# Designing a minibinder for an archaeal DUF1699 protein

The surface covered by this binder is mostly helical, with a short loop at one edge and charged side chains bordering a hydrophobic patch. It belongs to a DUF1699 domain-containing protein from Archaea, and the sequence shown may be just one domain.

Target sequence: MKVFKAKRKEDMIAHIREGFTDAEVYITLRPCIDIVVELLENGPNLATIYCPPSLYKLTSDRVRHALEKVGISLEPMGGGAGRPRVYSENDVVEIRKLQKLGHSITRISKELGIPRRTIYYLLRDEDLGTRQP

Starting binder, 70 residues: QSLRMRTEARNRYLLRRYNEARARLAREGSGASYRAFKRAGRAFSGHFRFMVENADELERGRQRDLARQQ

This is the structural model for those sequences.
């Protein structure tokens, strides 16, 4: 699955225009017409577009109906908006660094642009006293 | 032909061409097959944008056609 993460439409389109071969993509912006047409032109194997549930709900019926006519699925994905699997060991290192400096999870979330839920998940996954068997 | 009928016919044609180009690219993986995909993709994406931009008019046409069948 290919992940296109960007805050601005132009940045996402630039990444899409590099081309991809994945059948499934995840995007972090609302599936608007400009993004969808670029996916069609640059993804020869594209079958499914995923996005956060909140953005899925905001997608226009016009776009939904057009995707149905071309046989491309649009689906909500994840445990909420902004839970991408793109977070890495480097993110955990930065979180722990800021914790050692006395920053709260709320402050760390604002400084790094990482949702509080994701920070708790990343720290739990790194066995910070809440390990699951 | 009505706008709706022409649009549906064009959709079937461009979608078929697009899918043929995708299948060819999957088989050949060549520069020529990739260029064919890009050409078919641009034509199809232009039609996709047209369908989205004209969705309300196309829906009104569908409702009129259903009414005439009754």
């Amino acid at each position: 699955m290919k992940v296109f993460k960007a805050k601005r439409k132009e940045d996402m389109i630039a990444h899409i225009r590099e081309g991809f071969t994945d059948a499934e993509v995840y995007i972090t912006l609302r599936p608007c017409i400009d993004i969808v047409v670029e996916l069609l032109e640059n993804g020869p194997n594209l079958a499914t577009i995923y996005c956060p549930p909140s953005l899925y709900k905001l997608t226009s019926d016009r776009v939904r109906h057009a995707l149905e006519k071309v046989g491309i699925s649009l689906e909500p994905m994840g445990g909420g908006a902004g839970r991408p699997r793109v977070y890495s060991e480097n993110d955990v290192v930065e979180i722990r660094k800021l914790q050692k400096l006395g920053h709260s999870i709320t402050r760390i979330s604002k400084e790094l642009g990482i949702p509080r839920r994701t920070i708790y998940y990343l720290l739990r996954d790194e066995d910070l006293g809440t390990r699951q068997p | 032909q009505s706008l709706r009928m022409r649009t549906e016919a064009r959709n079937r044609y461009l979608l078929r061409r697009y899918n043929e180009a995708r299948a060819r690219l999957a088989r050949e993986g060549s520069g020529a097959s990739y260029r064919a995909f890009k050409r078919a993709g641009r034509a199809f994406s232009g039609h996709f944008r047209f369908m989205v931009e004209n969705a309300d008019e196309l829906e009104r046409g569908r409702q009129r056609d259903l009414a005439r069948q009754q």

Nothing here is measured in a laboratory: the structures are computed, and each outcome is a model's judgement of the interface.

The binder meets the target with two helices. From helix 1, Leu15 rests on target Val70, while Tyr18, Arg22 and Leu25 reach toward target Leu40 and the loop around Pro44. Helix 2 lies across the hydrophobic patch and its charged borders. Each mutant is made from the incumbent, the best design so far, and compared with it.

## R4Y

Problem: Binder Arg4, in helix 1, has no steady contact with the target. What does tyrosine do here?

Solution: Predicted affinity increases, and this mutant becomes the incumbent. Tyr4 makes no steady contact either, although binder Glu8 gains a salt bridge to target Lys69. Any benefit is presumably indirect, since the contacts at position 4 do not explain it.

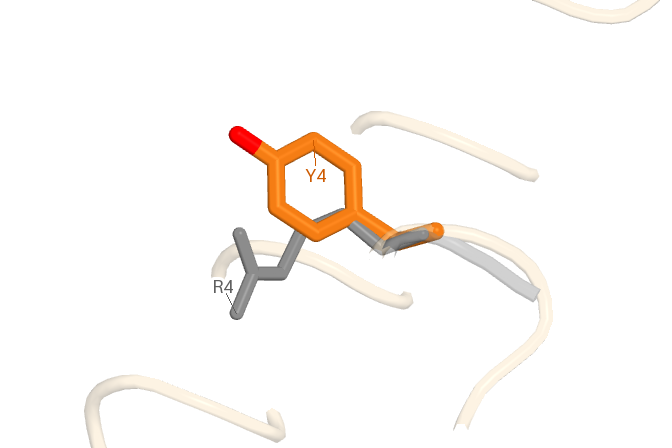
R4Y has no target residue near enough to draw; close-ups show the old side chain in gray, the new one in orange and target residues in blue. Only one of the repeated predictions is pictured each time, with dashes for its possible hydrogen bonds; the description keeps to bonds found in a majority of the models.

## R22Q

Problem: Binder Arg22 packs against target Pro44 and hydrogen-bonds to the backbone of Pro44 and Leu46. How does a shorter, neutral glutamine compare?

Solution: Predicted binding is essentially unchanged, so Arg22 stays. Glutamine still lies against Pro44 and hydrogen-bonds to target Asn45 instead, while several contacts shift elsewhere. The loop seems to accept either polar partner.

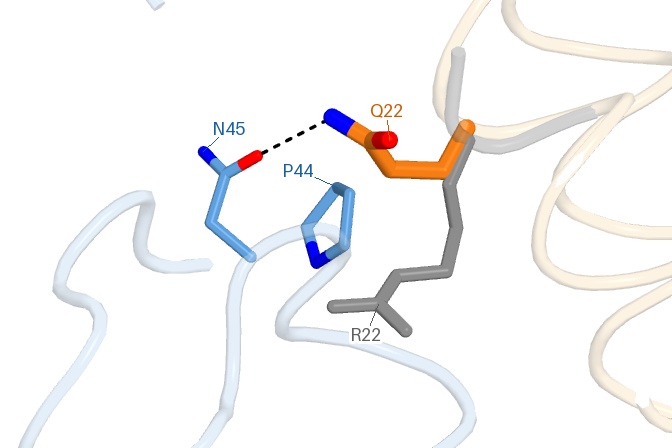
R22Q beside target Pro44 and Asn45, with the old binder overlaid on the new pose.

## F44L

Problem: Binder Phe44, in helix 2, sits against target Leu40 and Val70. What follows when leucine replaces the ring?

Solution: The mutant is expected to be a stronger binder and takes over as incumbent, carrying R4Y and F44L. Leu44 touches only Val70, and helix 2 gives up some packing on target Ile33 and Val37. However, binder Glu8 and Asn11 now pack against target Lys69, and Asn11 hydrogen-bonds to its backbone. The smaller side chain may let helix 1 settle closer.

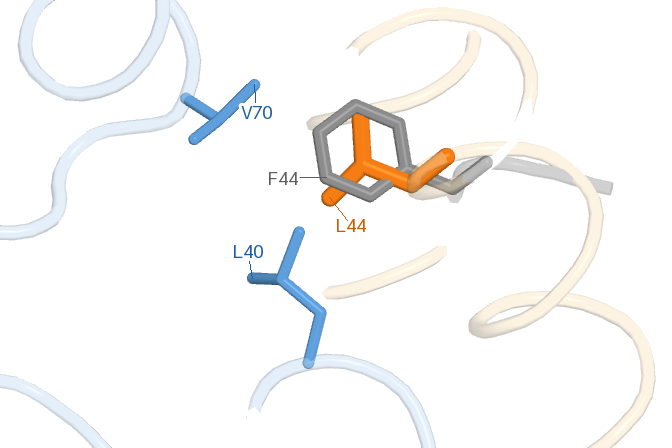
F44L with target Leu40 and Val70.

## F37L

Problem: Binder Phe37, also in helix 2, covers target Glu41 and Pro44. What does the same ring-to-leucine change do here?

Solution: Predicted affinity decreases, and Phe37 is retained. Leucine reaches Pro44 but not Glu41, and binder Tyr18 leaves target Leu40 for the Pro44 backbone. The broad ring probably spans the junction of helix and loop better.

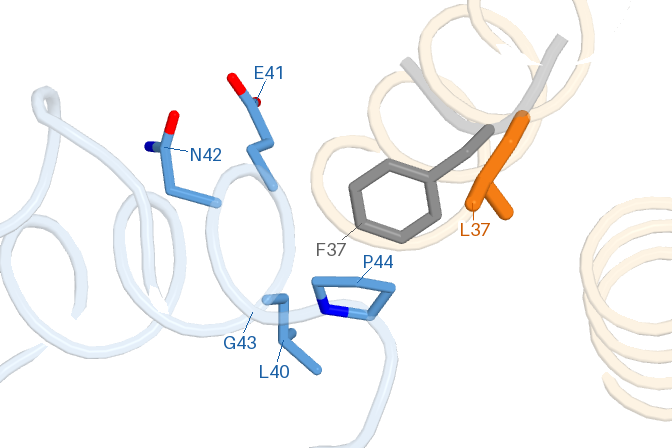
F37L beside the target stretch from Leu40 to Pro44.

## R49I

Problem: Binder Arg49 lies on target Ile33 and forms a salt bridge with Asp34. How does hydrophobic isoleucine fare?

Solution: The two designs are predicted to bind about equally, so the incumbent stands. Ile49 packs against target Ile33 and Val37, which may offset the missing salt bridge.

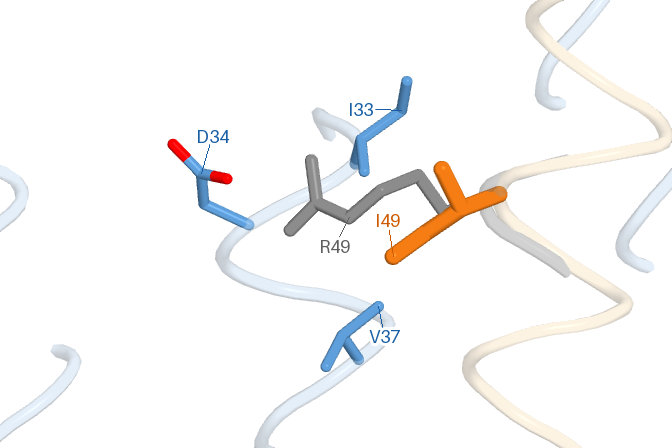
R49I with target Ile33, Asp34 and Val37.

## L25M

Problem: Binder Leu25, in helix 1, rests on target Pro44. Does a more flexible methionine make a difference?

Solution: Predicted affinity holds steady, and Leu25 remains. Methionine keeps the contact, suggesting that either nonpolar chain suits the proline ring.

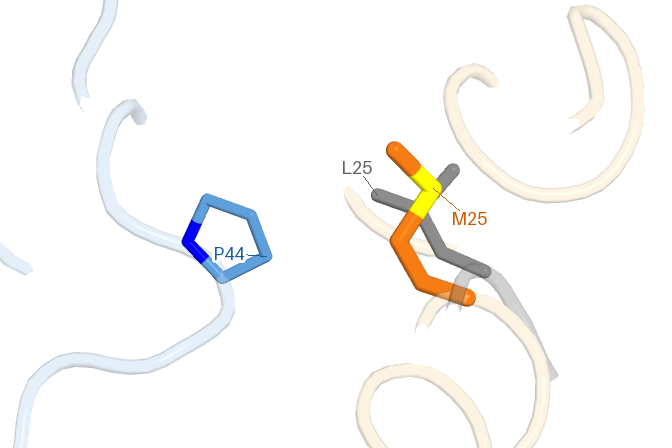
L25M next to target Pro44.

## S45A

Problem: Binder Ser45 fits against target Val37, Leu40 and Glu41, hydrogen-bonding to Glu41. What happens with alanine, which lacks the hydroxyl?

Solution: Predicted binding barely moves, and the change is not kept. Ala45 still meets Val37 and Glu41 but loses the Leu40 contact and the hydrogen bond. That bond apparently adds little.

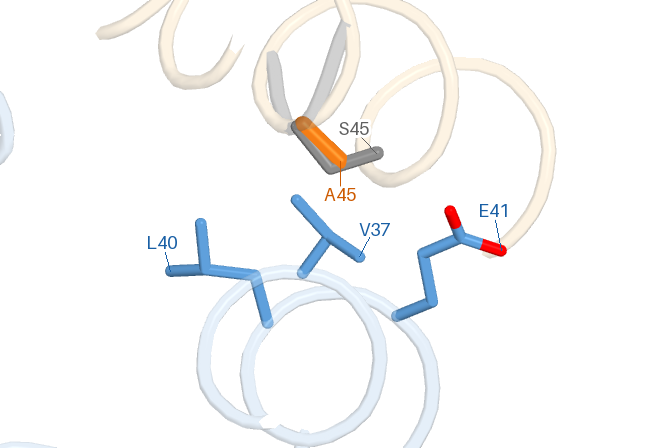
S45A with target Val37, Leu40 and Glu41.

## Y18F

Problem: Binder Tyr18 packs against target Leu40 and hydrogen-bonds to its backbone. What is the effect of removing this hydroxyl?

Solution: The mutant is neither a better nor a poorer predicted binder, so Tyr18 stays. Phe18 only grazes Leu40, which suggests that the interface does not depend on this link.

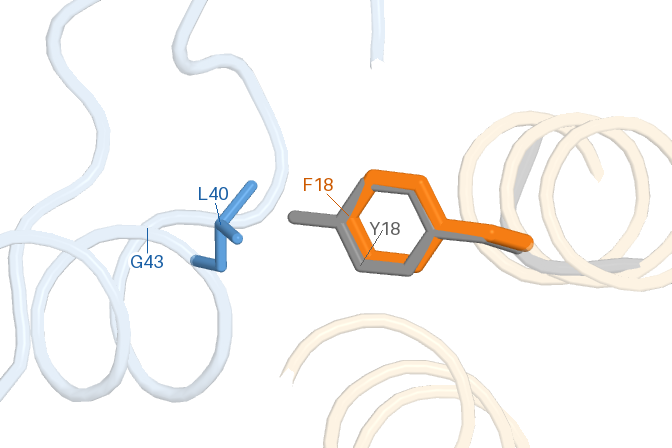
Y18F near target Leu40 and Gly43.

## M51L

Problem: Binder Met51, in helix 2, contacts target Ala66 and Lys69. How does branched leucine compare?

Solution: Predicted binding is unchanged, and Met51 is retained. Leucine meets both residues, although binder Glu8 stops packing on Lys69. Either side chain seems to supply enough nonpolar surface.

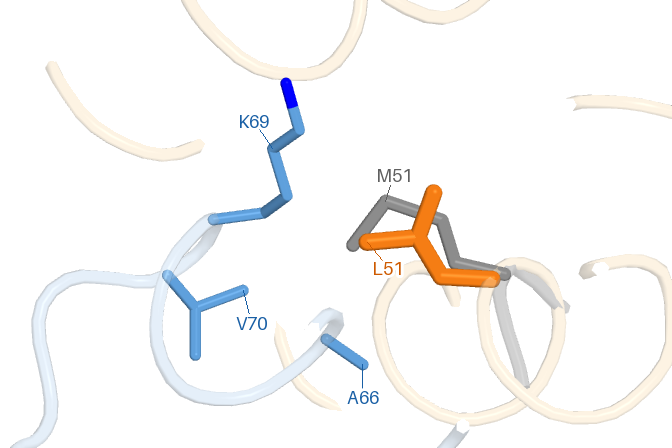
M51L with target Ala66, Lys69 and Val70.

## E8Q

Problem: Binder Glu8 lies along target Lys69 and forms a salt bridge with it. What does neutral glutamine do?

Solution: Predicted affinity stays level, leaving the incumbent in place. Gln8 hardly reaches Lys69, so the charge pair looks dispensable, as solvent-exposed ones often are. This also casts doubt on that bridge as the explanation for R4Y.

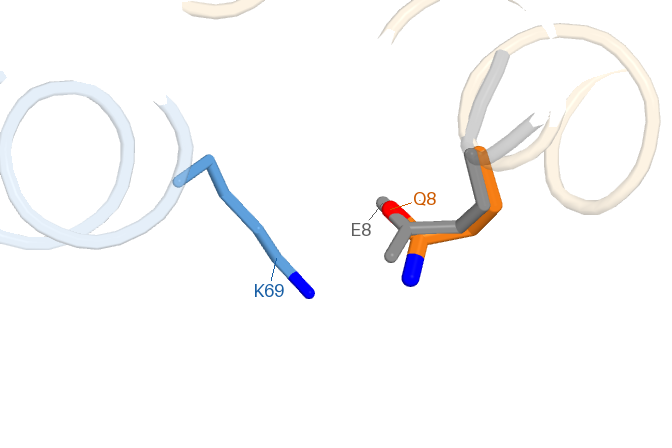
E8Q beside target Lys69.

## F48Y

Problem: Binder Phe48 nestles among target Val36, Leu40, Ala66, Leu67 and Val70. What follows from adding a hydroxyl to its ring?

Solution: The change is predicted to destabilize the complex and is discarded. Tyr48 packs on Ala66, Lys69 and Val70, losing Val36, Leu40 and Leu67, and binder Asn11 lets go of Lys69. Burying a hydroxyl among hydrocarbon side chains is costly, which probably displaces the ring.

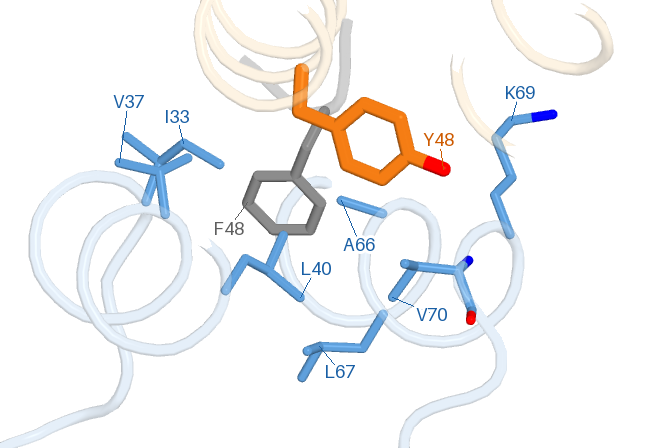
F48Y among target residues including Leu40, Ala66, Leu67, Lys69 and Val70.

## R42M

Problem: Binder Arg42, in helix 2, leans on target Glu41 without a salt bridge. How does uncharged methionine perform?

Solution: Predicted binding is much the same, and Arg42 stays. Methionine also lies against Glu41, so the contact seems not to need a positive charge.

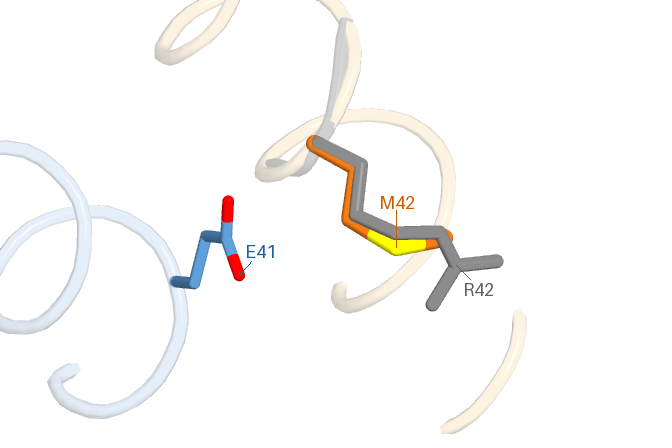
R42M next to target Glu41.

## N11Y

Problem: Binder Asn11 packs on target Lys69 and hydrogen-bonds to its backbone. What happens with the larger tyrosine?

Solution: This mutant is expected to be a much weaker binder and is dropped. Tyr11 makes the same kinds of contact, but binder Glu8 no longer packs on Lys69, Arg22 loses its bond to target Leu46, and Arg42 leaves target Glu41. Meanwhile, binder Ser45 and Arg49 gain contacts with target Val37. The bulky ring may tilt the whole binder, though the local contacts do not explain so large a loss.

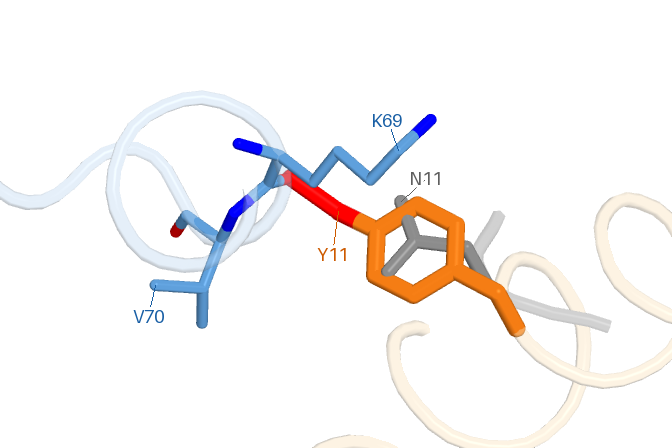
N11Y with target Lys69 and Val70.

## E53K

Problem: Binder Glu53, in helix 2, just brushes target Ile33. What does reversing its charge do?

Solution: Predicted affinity shows no clear shift, and Glu53 remains. Lysine packs against Ile33, but this peripheral contact appears to count for little.

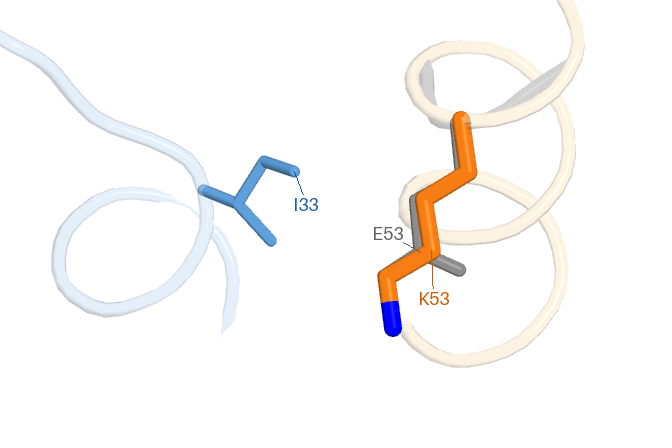
E53K beside target Ile33.

## R42K

Problem: Binder Arg42 rests against target Glu41. How does lysine, which keeps the positive charge, compare?

Solution: Predicted binding is unchanged, so the incumbent stands. Lys42 packs on Glu41 as methionine does, again without a salt bridge.

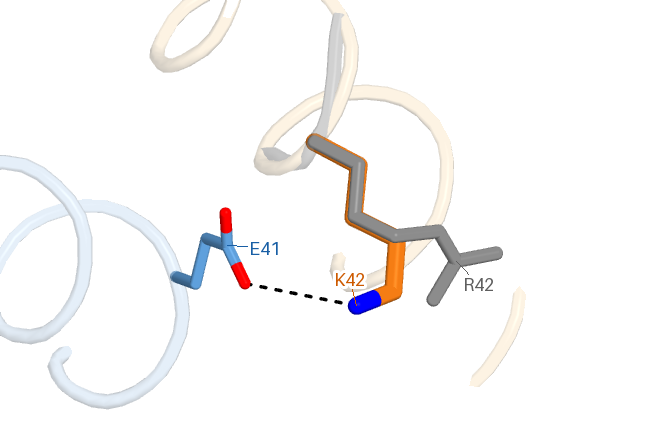
R42K next to target Glu41.

## E28D

Problem: Binder Glu28, in helix 1, makes no lasting target contact. Does shortening it to aspartate matter?

Solution: The mutant is expected to bind about as well and is not carried forward. Asp28 keeps the charge and likewise stays clear of the target, consistent with the lack of effect.

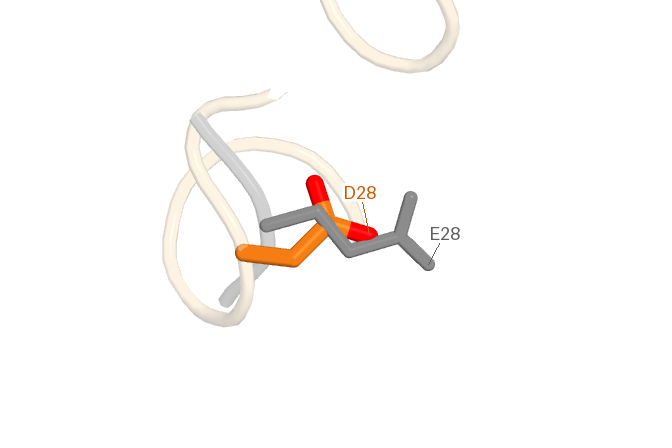
E28D, with no target residue close enough to show.

## D56P

Problem: Binder Asp56, in helix 2, forms a salt bridge with target Arg62. What does proline do here?

Solution: Predicted affinity is about the same, and Asp56 is kept. Pro56 packs against Arg62 in place of the bridge. Proline often disrupts helices, but it may be tolerated at this edge of the interface.

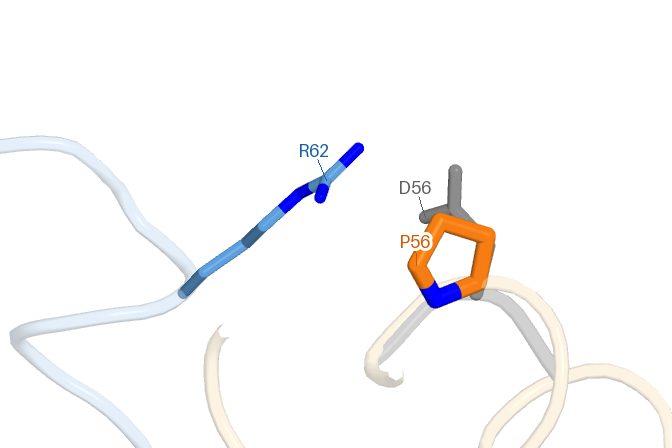
D56P beside target Arg62.

## R42Y

Problem: Binder Arg42 touches target Glu41. How does an aromatic tyrosine fare in its place?

Solution: Predicted binding is again unaffected, and Arg42 remains. Tyrosine packs on Glu41 too. With arginine, methionine, lysine and tyrosine performing alike, this position seems indifferent to both charge and shape.

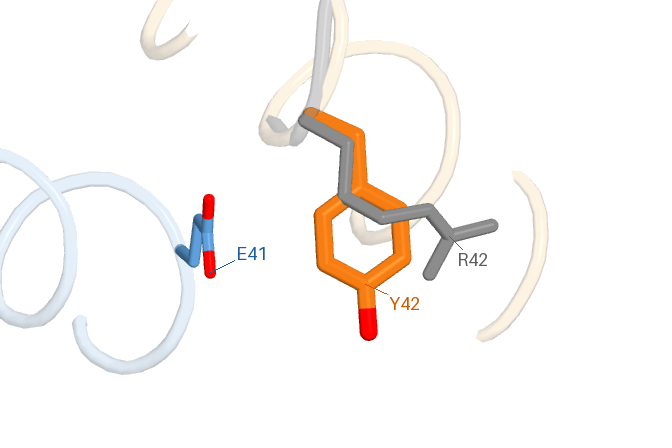
R42Y next to target Glu41.

## The final design

The best design overall carries R4Y and F44L. It is a far better predicted binder than the starting design, and its interface is modelled with confidence.

Final sequence: QSLYMRTEARNRYLLRRYNEARARLAREGSGASYRAFKRAGRALSGHFRFMVENADELERGRQRDLARQQ

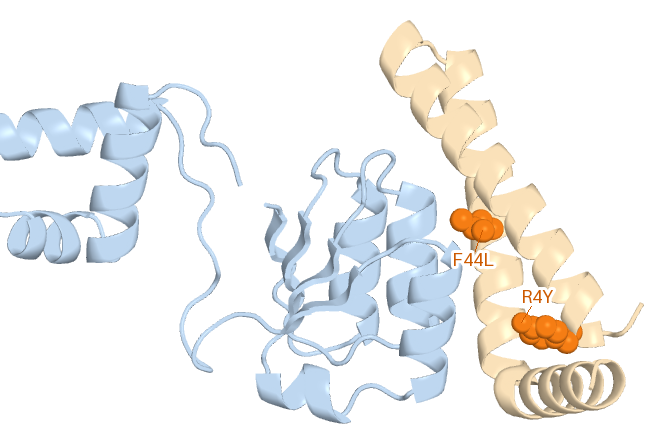
The final complex, with the target in pale blue, the binder in pale orange and the R4Y and F44L side chains as orange spheres.

## What this target wants from a binder

The predictions favor a nonpolar ring, binder Phe48, in the patch formed by target Val36, Leu40, Ala66, Leu67 and Val70, and another, binder Phe37, across target Glu41 and Pro44. They prefer leucine to phenylalanine at binder position 44, beside target Val70, and compact asparagine to tyrosine at position 11, against target Lys69. Tyrosine is also favored over arginine at position 4, for reasons that remain unclear. Binder Leu15, Lys38, Val52 and Ala55 contribute contacts but are untested.

The borders look more forgiving. The salt bridges from binder positions 8, 49 and 56, and the hydrogen bonds from positions 18 and 45, can each be removed singly with little predicted cost. The changes to avoid, according to the predictions, are a hydroxyl on the ring at position 48, leucine in place of the ring at 37 and, above all, a bulky tyrosine at 11.